The binder covered a broad surface of a HIT family protein, running from a largely hydrophobic helical stretch near the start of the chain, across several loops, to a polar region with histidines on its strands. It was a 77-residue minibinder with a short leading loop and two helices.

Target sequence: MNNILFTCGYLDIKTIRHWEGDIMIKQNCLFCNVANGSMDSSTIFENSEFKVVLDPYPAAKGHTLIIPKEHIENIYELDTESASRLFALATHIAKVLKNMYNCDGLNILQNNGKAAGQTVFHFHMHLIPRYDNDDVNIKWETIKIEKDELDSIAREISRKL

Starting binder: GGKFDPSEVLMMLYWLPKMLRINRSILRAMQRMLREEAGEMSEEDVALVEEVIRLVQRIIREHEERYEELKRDLASR

Folding the sequences together gives this model.
């Protein structure tokens, strides 16, 4: 509605009055602007809740992003119903990518917080086609944990569910 | 803390310049409105436009700083 993706830079006071509450979030958030069409994108699919675009700097051919249109920062803000519909969409996109690219694998990756690599603080899910011997680097070192400690951790987490 | 994901860094370096162009265009339009139309605007509307100008200027600065931070991160790899 107040998508002032400017058309030659003309602006009137009525439009400014409508921006009141949204400008700090929507004008500042890149993925809100990709999702609402203010930014160009290579769009695969769009509905009332989600926009599916190609990553412009992909890790592999077909690297896809699913972006909620609502400004949702991370998984802790994503409600259960939206999460269910999002993952259903992801399974459909994944099947299309597999059929189209004959990839050897696929990663679904969603980062929450800077420590996990989140750089744009608007929830987005990556679908990354994988090929044997590709250069995609998603790795971690393992740590040693004794069984007694594993069982203790499991009990502690279970109690908080 | 933490390190940026390289693919997300590149993704942001792709889109940030586009966002800056949009926000700079918005800023210029509002500044033009004040220069050319303020005499026909209420004091309340002038104050609103001035407030929004300050907000957009802050957004532009934050994006400029973010862009430079990400360029440095990429160059360090």
């Amino acid at each position: 509605m107040n998508n002032i993706l400017f058309t030659c830079g003309y602006l009137d006071i009525k439009t400014i009055r409508h921006w009141e509450g949204d400008i700090m979030i929507k004008q500042n958030c890149l993925f809100c602007n990709v999702a609402n069409g203010s930014m160009d994108s290579s769009t695969i699919f769009e509905n009332s809740e989600f926009k599916v675009v190609l990553d412009p700097y992909p890790a592999a051919k077909g690297h896809t992003l699913i972006i909620p249109k609502e400004h949702i920062e991370n998984i802790y803000e994503l409600d259960t119903e939206s999460a269910s519909r999002l993952f259903a969409l992801a399974t459909h996109i994944a099947k299309v990518l597999k059929n189209m690219y004959n990839c050897d694998g696929l990663n679904i990756l969603q980062n929450n917080g800077k420590a996990a690599g989140q750089t744009v603080f608007h929830f987005h899910m990556h679908l990354i086609p994988r090929y044997d011997n590709d250069d995609v680097n998603i790795k971690w070192e393992t740590i040693k944990i004794e069984k007694d400690e594993l069982d203790s951790i499991a009990r502690e987490i279970s109690r908080k569910l | 803390g933490g390190k940026f994901d390289p693919s997300e860094v590149l993704m942001m370096l792709y889109w940030l310049p586009k966002m800056l162009r949009i926000n700079r265009s918005i800023l210029r339009a509002m500044q033009r409105m004040l220069r050319e139309e303020a005499g026909e605007m209420s004091e309340e509307d002038v104050a609103l436009v001035e407030e929004v100008i300050r907000l957009v200027q802050r957004i532009i600065r934050e994006h400029e700083e973010r862009y430079e931070e990400l360029k440095r991160d990429l160059a360090s790899r």

All structures and binding outcomes described here were computed, and none was measured. Each mutant carried swaps in the binder and was compared with the parent sequence, the best design up to that point.

## Mutant 1

Swapping L to R at position 10 and W to Y at position 15 had no clear predicted effect, and the parent sequence was kept. R10 lay against target Y57, as leucine had. Y15 lost target F31 and V34 but kept target L30, M39 and a hydrogen bond to the D40 backbone, suggesting that a smaller ring sufficed.

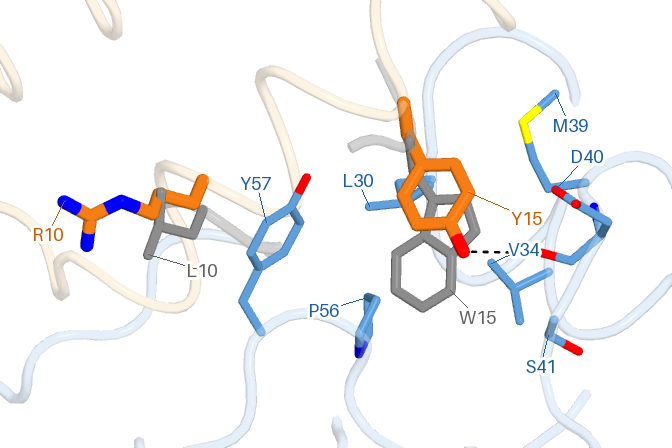
W to Y at position 15 and L to R at position 10 near target L30, M39 and Y57, with old side chains gray, new ones orange and target residues blue. Dashes in these pictures mark polar contacts in a single prediction; the description keeps to bonds found in a majority of the models.

## Mutant 2

With V to M at position 56 and R to S at position 66, the design was about level by the score and was set aside. The longer M56 reached target I23 and Q27 from the second helix, while S66 lost arginine's hydrogen bond to the target T119 backbone. These changes may have been minor or may have cancelled.

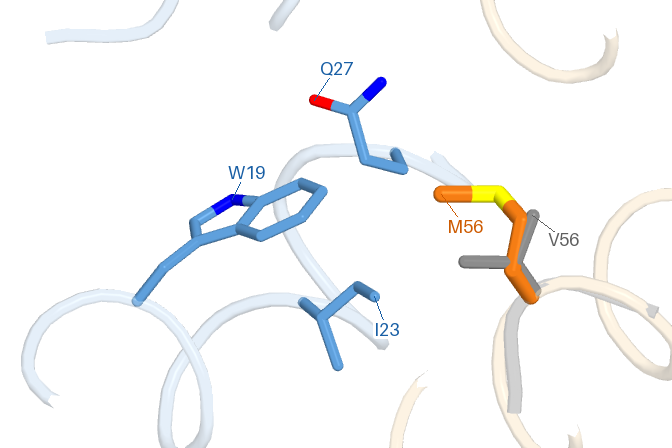
V to M at position 56, with target W19, I23 and Q27.

## Mutant 3

The predicted effect of F to Y at position 4, M to H at position 11 and D to A at position 45 was negative, and all were dropped. In the parent sequence, F4 touched target K114 and T119, M11 rested on target F31 and P56, and D45 formed a salt bridge with target R17. The mutant could not be placed reliably, leaving the cause unresolved.

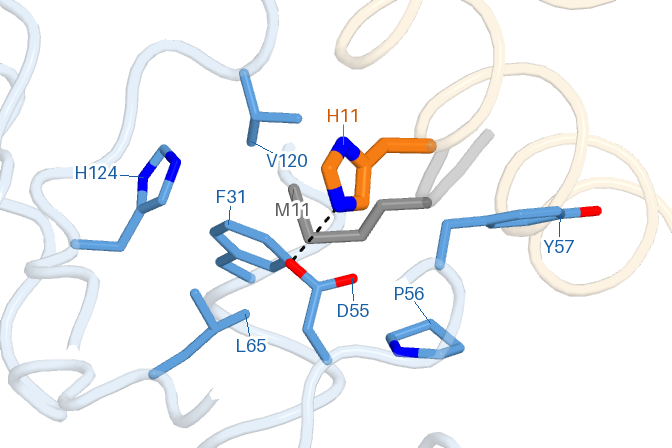
M to H at position 11, with target F31, P56 and Y57.

## Mutant 4

Together, K to G at position 3, D to L at position 45 and E to L at position 62 were expected to hurt and were rejected. No dependable bound structure emerged. K3 and E62 had only grazed the target, so a plausible cause was leucine's inability to replace the D45 salt bridge to target R17.

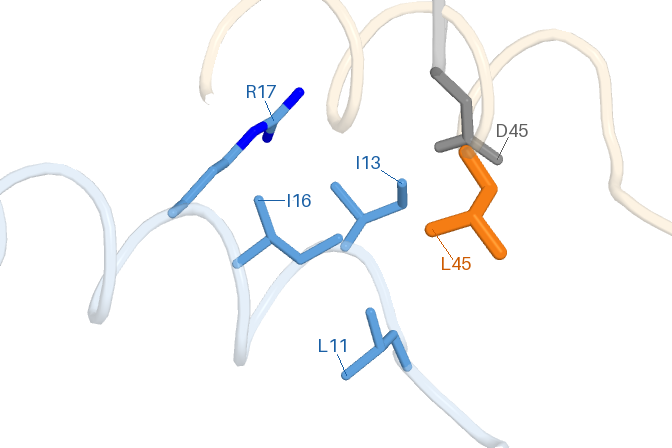
D to L at position 45, with target I13 and R17.

## Mutant 5

Changing K to A at position 18 and R to L at position 66 was neutral by the score, so the parent sequence stood. Even the short A18 touched target M39. L66 gave up the hydrogen bond to target T119, which again appeared dispensable.

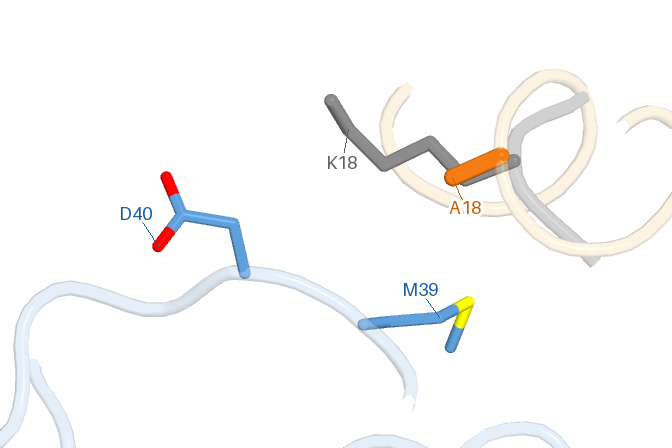
K to A at position 18, with target M39 and D40.

## Mutant 6

The swaps E to D at position 8 and I to M at position 59 made little predicted difference and were not retained. The shorter D8 still hydrogen-bonded to target H124 and the T119 backbone, though no longer to target H126. M59 stayed against target M24 and N28 but lost target Q27.

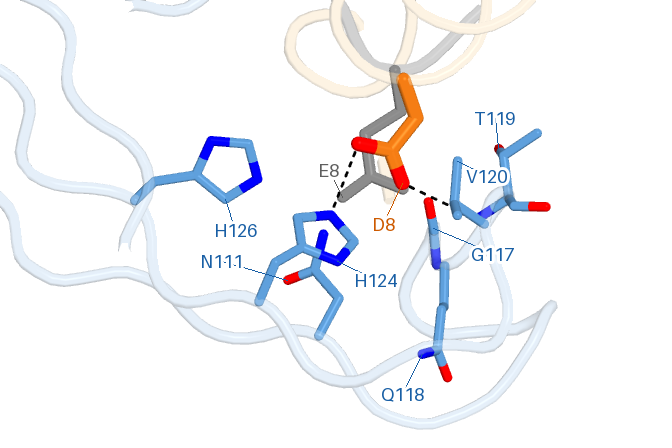
E to D at position 8, with target T119, H124 and H126.

## Mutant 7

Combining M to H at position 12 with R to L at position 66 was inferior by the score, and the pair was discarded. Its position on the target was uncertain. Because L66 had been tolerated in mutant 5, suspicion fell on position 12, where a rigid, polar ring replaced a flexible methionine lying against target T119 and V120.

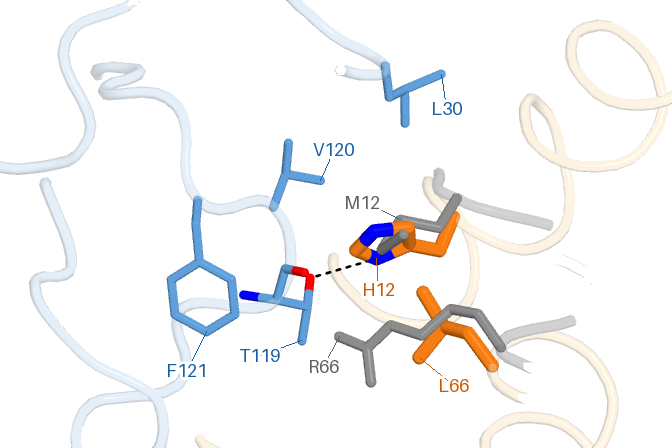
M to H at position 12 and R to L at position 66, with target T119, V120 and F121.

## Mutant 8

The prediction hardly moved with L to G at position 10, M to R at position 19 and R to E at position 66, and none was kept. G10 lost most contact with target Y57, and E66 had no stable partner. R19 lay along target L30 and M39 while hydrogen-bonding to target Q27 and N33, consistent with arginine's hydrocarbon stem and polar tip.

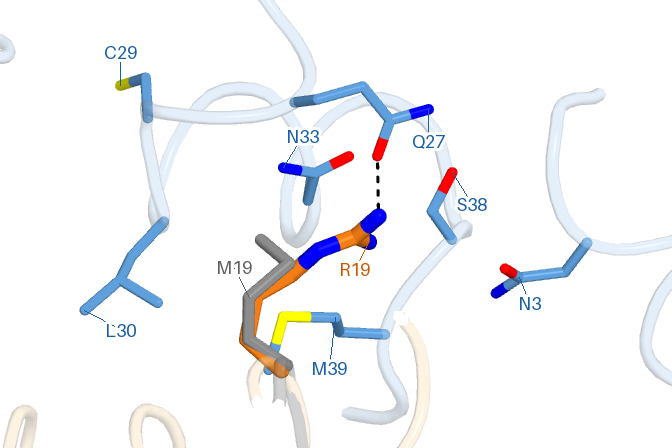
M to R at position 19, with target Q27, L30, N33 and M39.

## Mutant 9

Swapping K to S at position 3 and M to F at position 30 was expected neither to help nor to hurt, leaving the parent sequence in place. F30 kept target L11 and I16 and added target F6. Meanwhile, the binder's leading loop lost its contacts with target K114, G117 and T119.

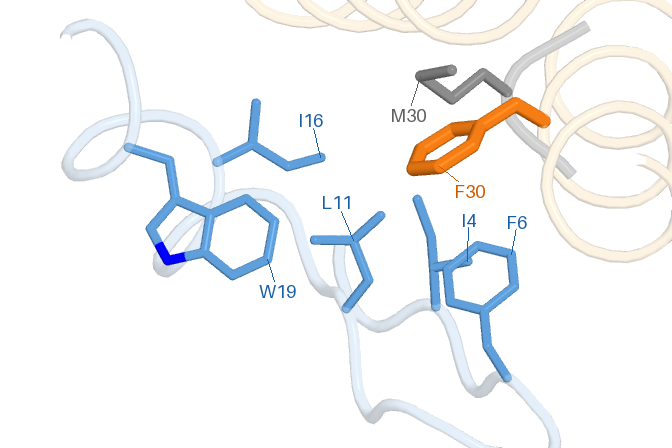
M to F at position 30, with target F6, L11 and I16.

## Mutant 10

For G to Y at position 2 with M to R at position 11, the predicted effect was negative, and both were dropped. No trustworthy complex was obtained. G2 had merely brushed target K114, whereas M11 had sat against target F31 and P56. As in mutant 3, a polar replacement may have suited that hydrophobic patch poorly.

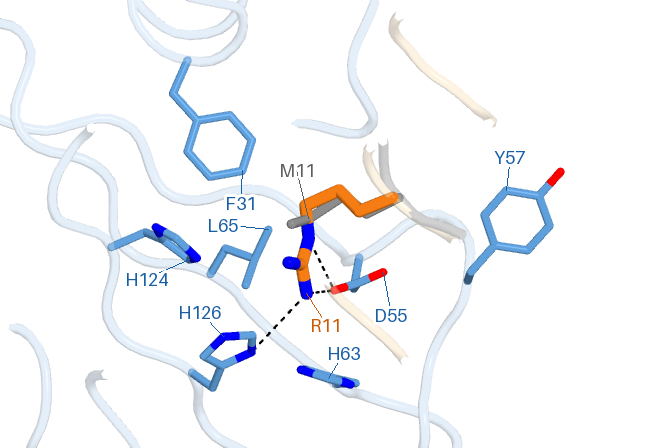
M to R at position 11, with target F31, D55 and L65.

## Mutant 11

A mutant with K to D at position 18 and L to F at position 48 roughly tied the parent sequence by the score and did not replace it. D18 still touched target M39 despite the reversed charge. F48 spread from target I16 and R17 onto target I13 and E20, but the wider coverage brought no evident advantage.

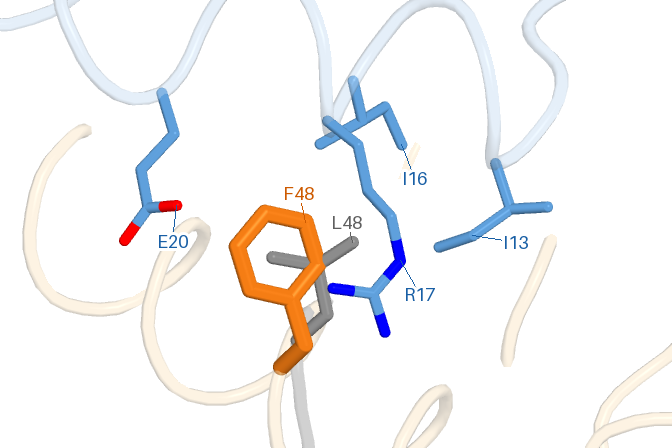
L to F at position 48, with target I13, I16, R17 and E20.

## Mutant 12

The predicted effect of K to T at position 3 and I to L at position 26 was neutral, and neither was adopted. T3 made no lasting contact. L26 kept target W19 and traded target F6 for L11 and Q27, suggesting that this site accepted either aliphatic shape.

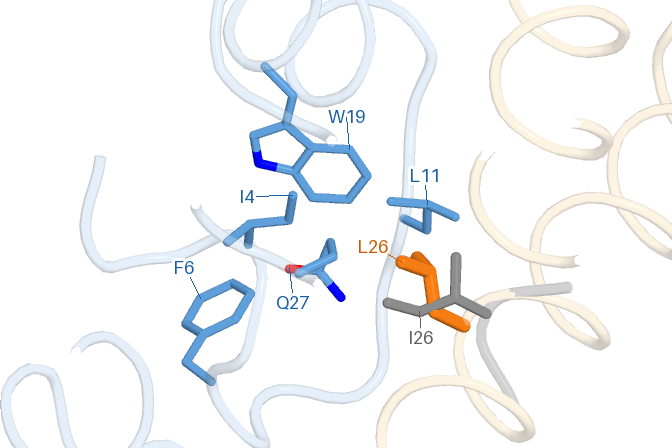
I to L at position 26, with target F6, L11, W19 and Q27.

## Mutant 13

Changing I to V at position 59 and L to E at position 70 left the prediction much the same, and the parent sequence remained. The smaller V59 held target M24 and N28 but lost target Q27. E70 gave up leucine's contact with target T119, apparently at little cost.

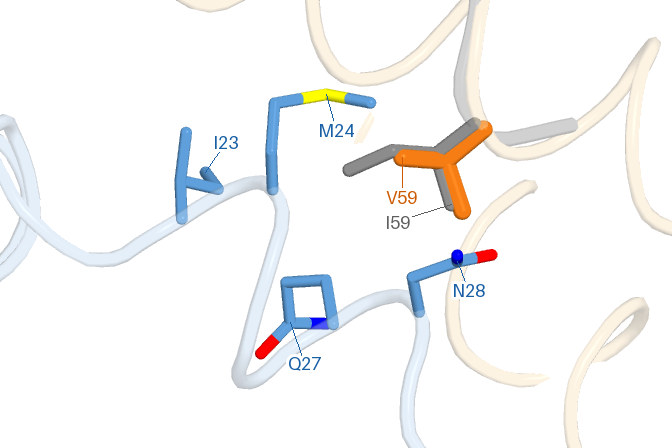
I to V at position 59, with target M24, Q27 and N28.

## Mutant 14

The pairing of I to K at position 22 and A to Q at position 29 was superior by the score and became the parent sequence. K22 lost contact with target M39. Q29 stayed against target L11 and hydrogen-bonded to its backbone, which an alanine side chain cannot do.

The binder also settled differently: its S7 hydrogen-bonded to target D55, and its D5 backbone to target T119. The gain could not be assigned to either swap alone.

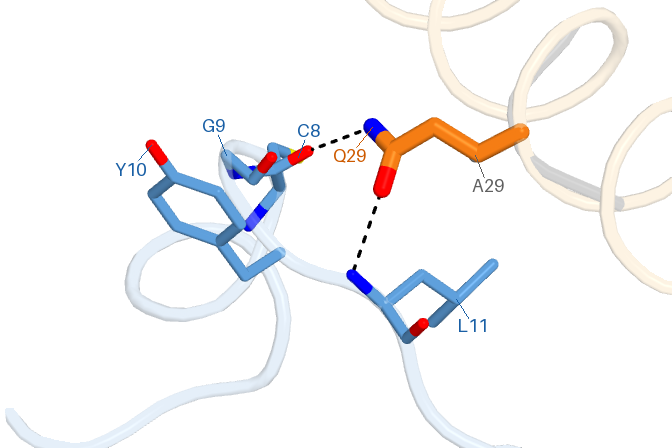
A to Q at position 29, with target G9, Y10 and L11 and the old binder laid onto the new pose.

## Mutant 15

Swapping Y to D at position 14 and W to F at position 15 was expected to help, and both were carried forward. In the shifted arrangement, Y14 had leaned on target M39; D14 instead hydrogen-bonded to target Y57. F15 preserved tryptophan's contacts with target N28, C29, L30 and M39. The pair may have benefited from adding a polar bond while keeping the hydrophobic patch covered.

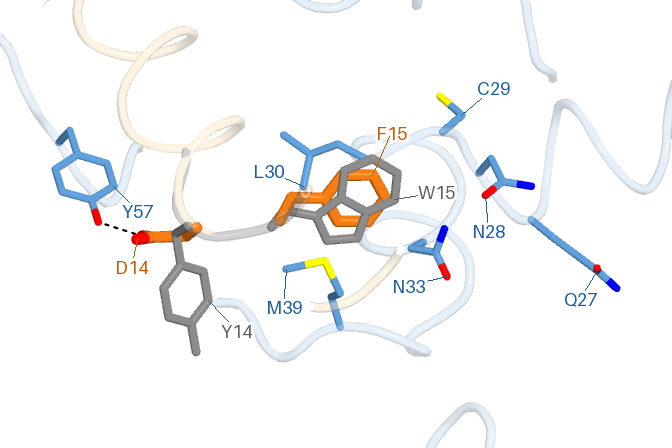
W to F at position 15 and Y to D at position 14, with target L30, M39 and Y57.

## Mutant 16

With F to R at position 4, V to M at position 9 and M to Q at position 12, the design was inferior by the score and was discarded. R4 put a positive charge near target K114, where phenylalanine had rested, and M9 found no stable contact. Q12 gained a hydrogen bond to target T119 but lost target L30. Charge repulsion and lost hydrophobic contact were both plausible costs.

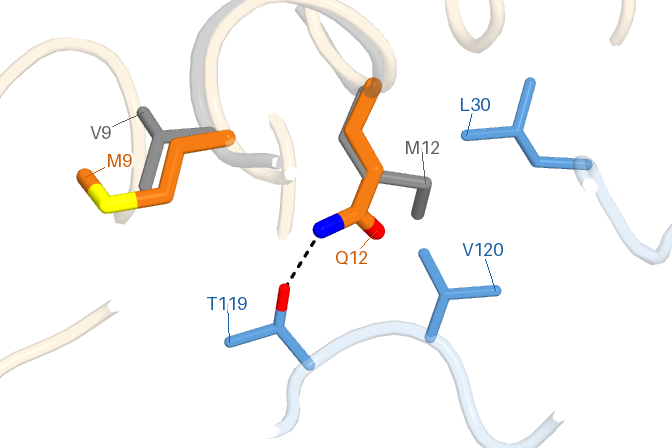
M to Q at position 12 and V to M at position 9, with target L30, T119 and V120.

## Mutant 17

The predicted effect of D to L at position 14 and N to Q at position 23 was strongly negative, and neither was kept. L14 lost the hydrogen bond to target Y57 and scarcely reached it. Q23 bonded to target N28 as asparagine had, but binder H63 lost its own bond to that residue. Either polar loss may have contributed.

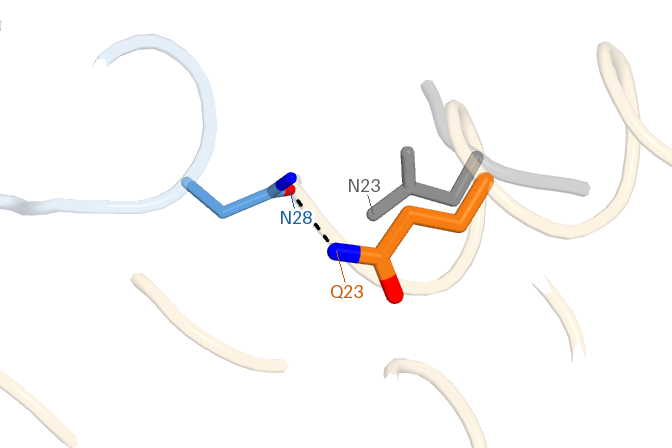
N to Q at position 23, with target N28.

## Mutant 18

Together, E to D at position 8, K to I at position 22 and E to R at position 51 had a positive predicted effect and entered the parent sequence. I22 nestled against target I4 and L5, whereas lysine had only skimmed target Q27. R51 formed a salt bridge with target E20, where glutamate had lacked a partner.

D8 kept the hydrogen bond to target H124, but lost those to the target backbone and lay near the like-charged target D55. Binder Q29 also lost its bond to target L11. The new contacts presumably outweighed these costs, though no swap was isolated.

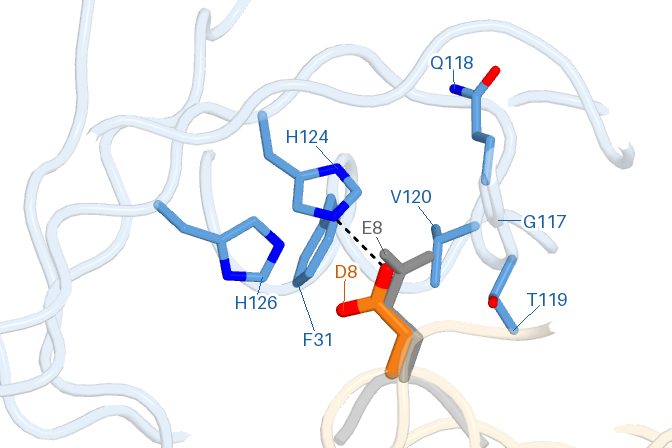
E to D at position 8, with target T119, V120 and H124.

## Mutant 19

Changing D to Q at position 5 and F to M at position 15 was expected to hurt, so the parent sequence was retained. Q5 kept its backbone bonds to target G117 and T119 but no longer hydrogen-bonded to target H126. M15 held target L30 and M39 while losing target N28 and C29. Both the carboxylate and the ring may have mattered.

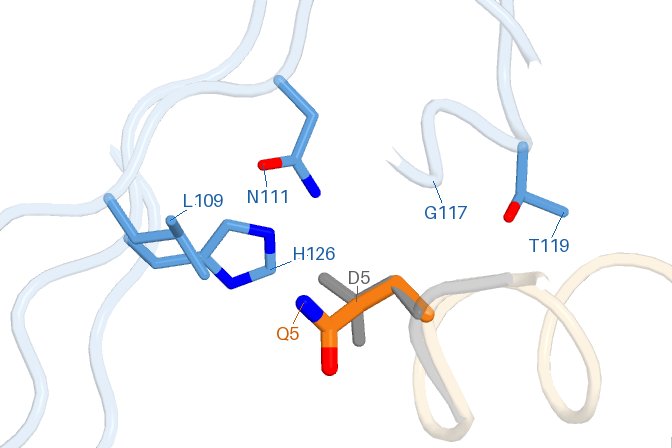
D to Q at position 5, with target G117, T119 and H126.

## The resulting design

Mutant 18 was the best overall and far superior to the start by the score. It differed from the start in carrying D8, D14, F15, Q29 and R51, position 22 having returned to isoleucine.

Final binder: GGKFDPSDVLMMLDFLPKMLRINRSILRQMQRMLREEAGEMSEEDVALVERVIRLVQRIIREHEERYEELKRDLASR

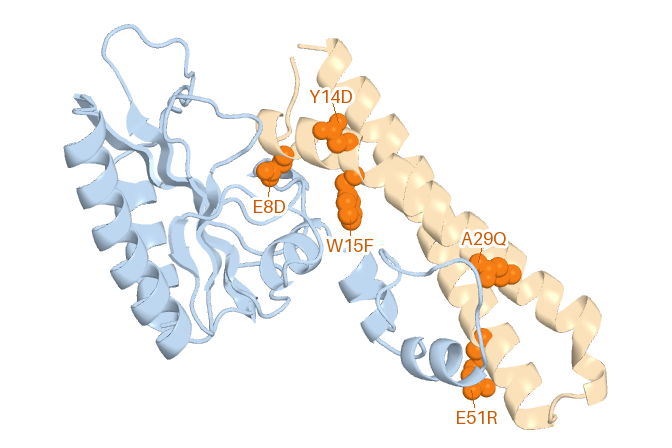
The whole final complex, with the target pale blue, the binder pale orange and side chains that differ from the start as orange spheres.

The predictions favored a hydrophobic face on the first helix. Binder M11, M12 and an aromatic residue at position 15 surrounded target L30, while binder M19, I22 and I26 met target I4 and nearby residues. On the second helix, L48, V52, L55 and I59 covered the target's surface around I16 and M24.

Around this core, the predictions favored polar side chains with specific partners: D5 and D8 for target H126 and H124, D14 for target Y57, and N23 and H63 for target N28. Binder D45 and R51 complemented the charges of target R17 and E20. Positions 10, 18 and 66 appeared tolerant, at least in the starting arrangement.

Because swaps always came in groups, the cautions remained inferences. The predictions disfavored designs with polar or charged residues at positions 11 and 12, a positive charge at position 4 beside target K114, a nonaromatic residue at position 15, or loss of the aspartate at position 5, 14 or 45.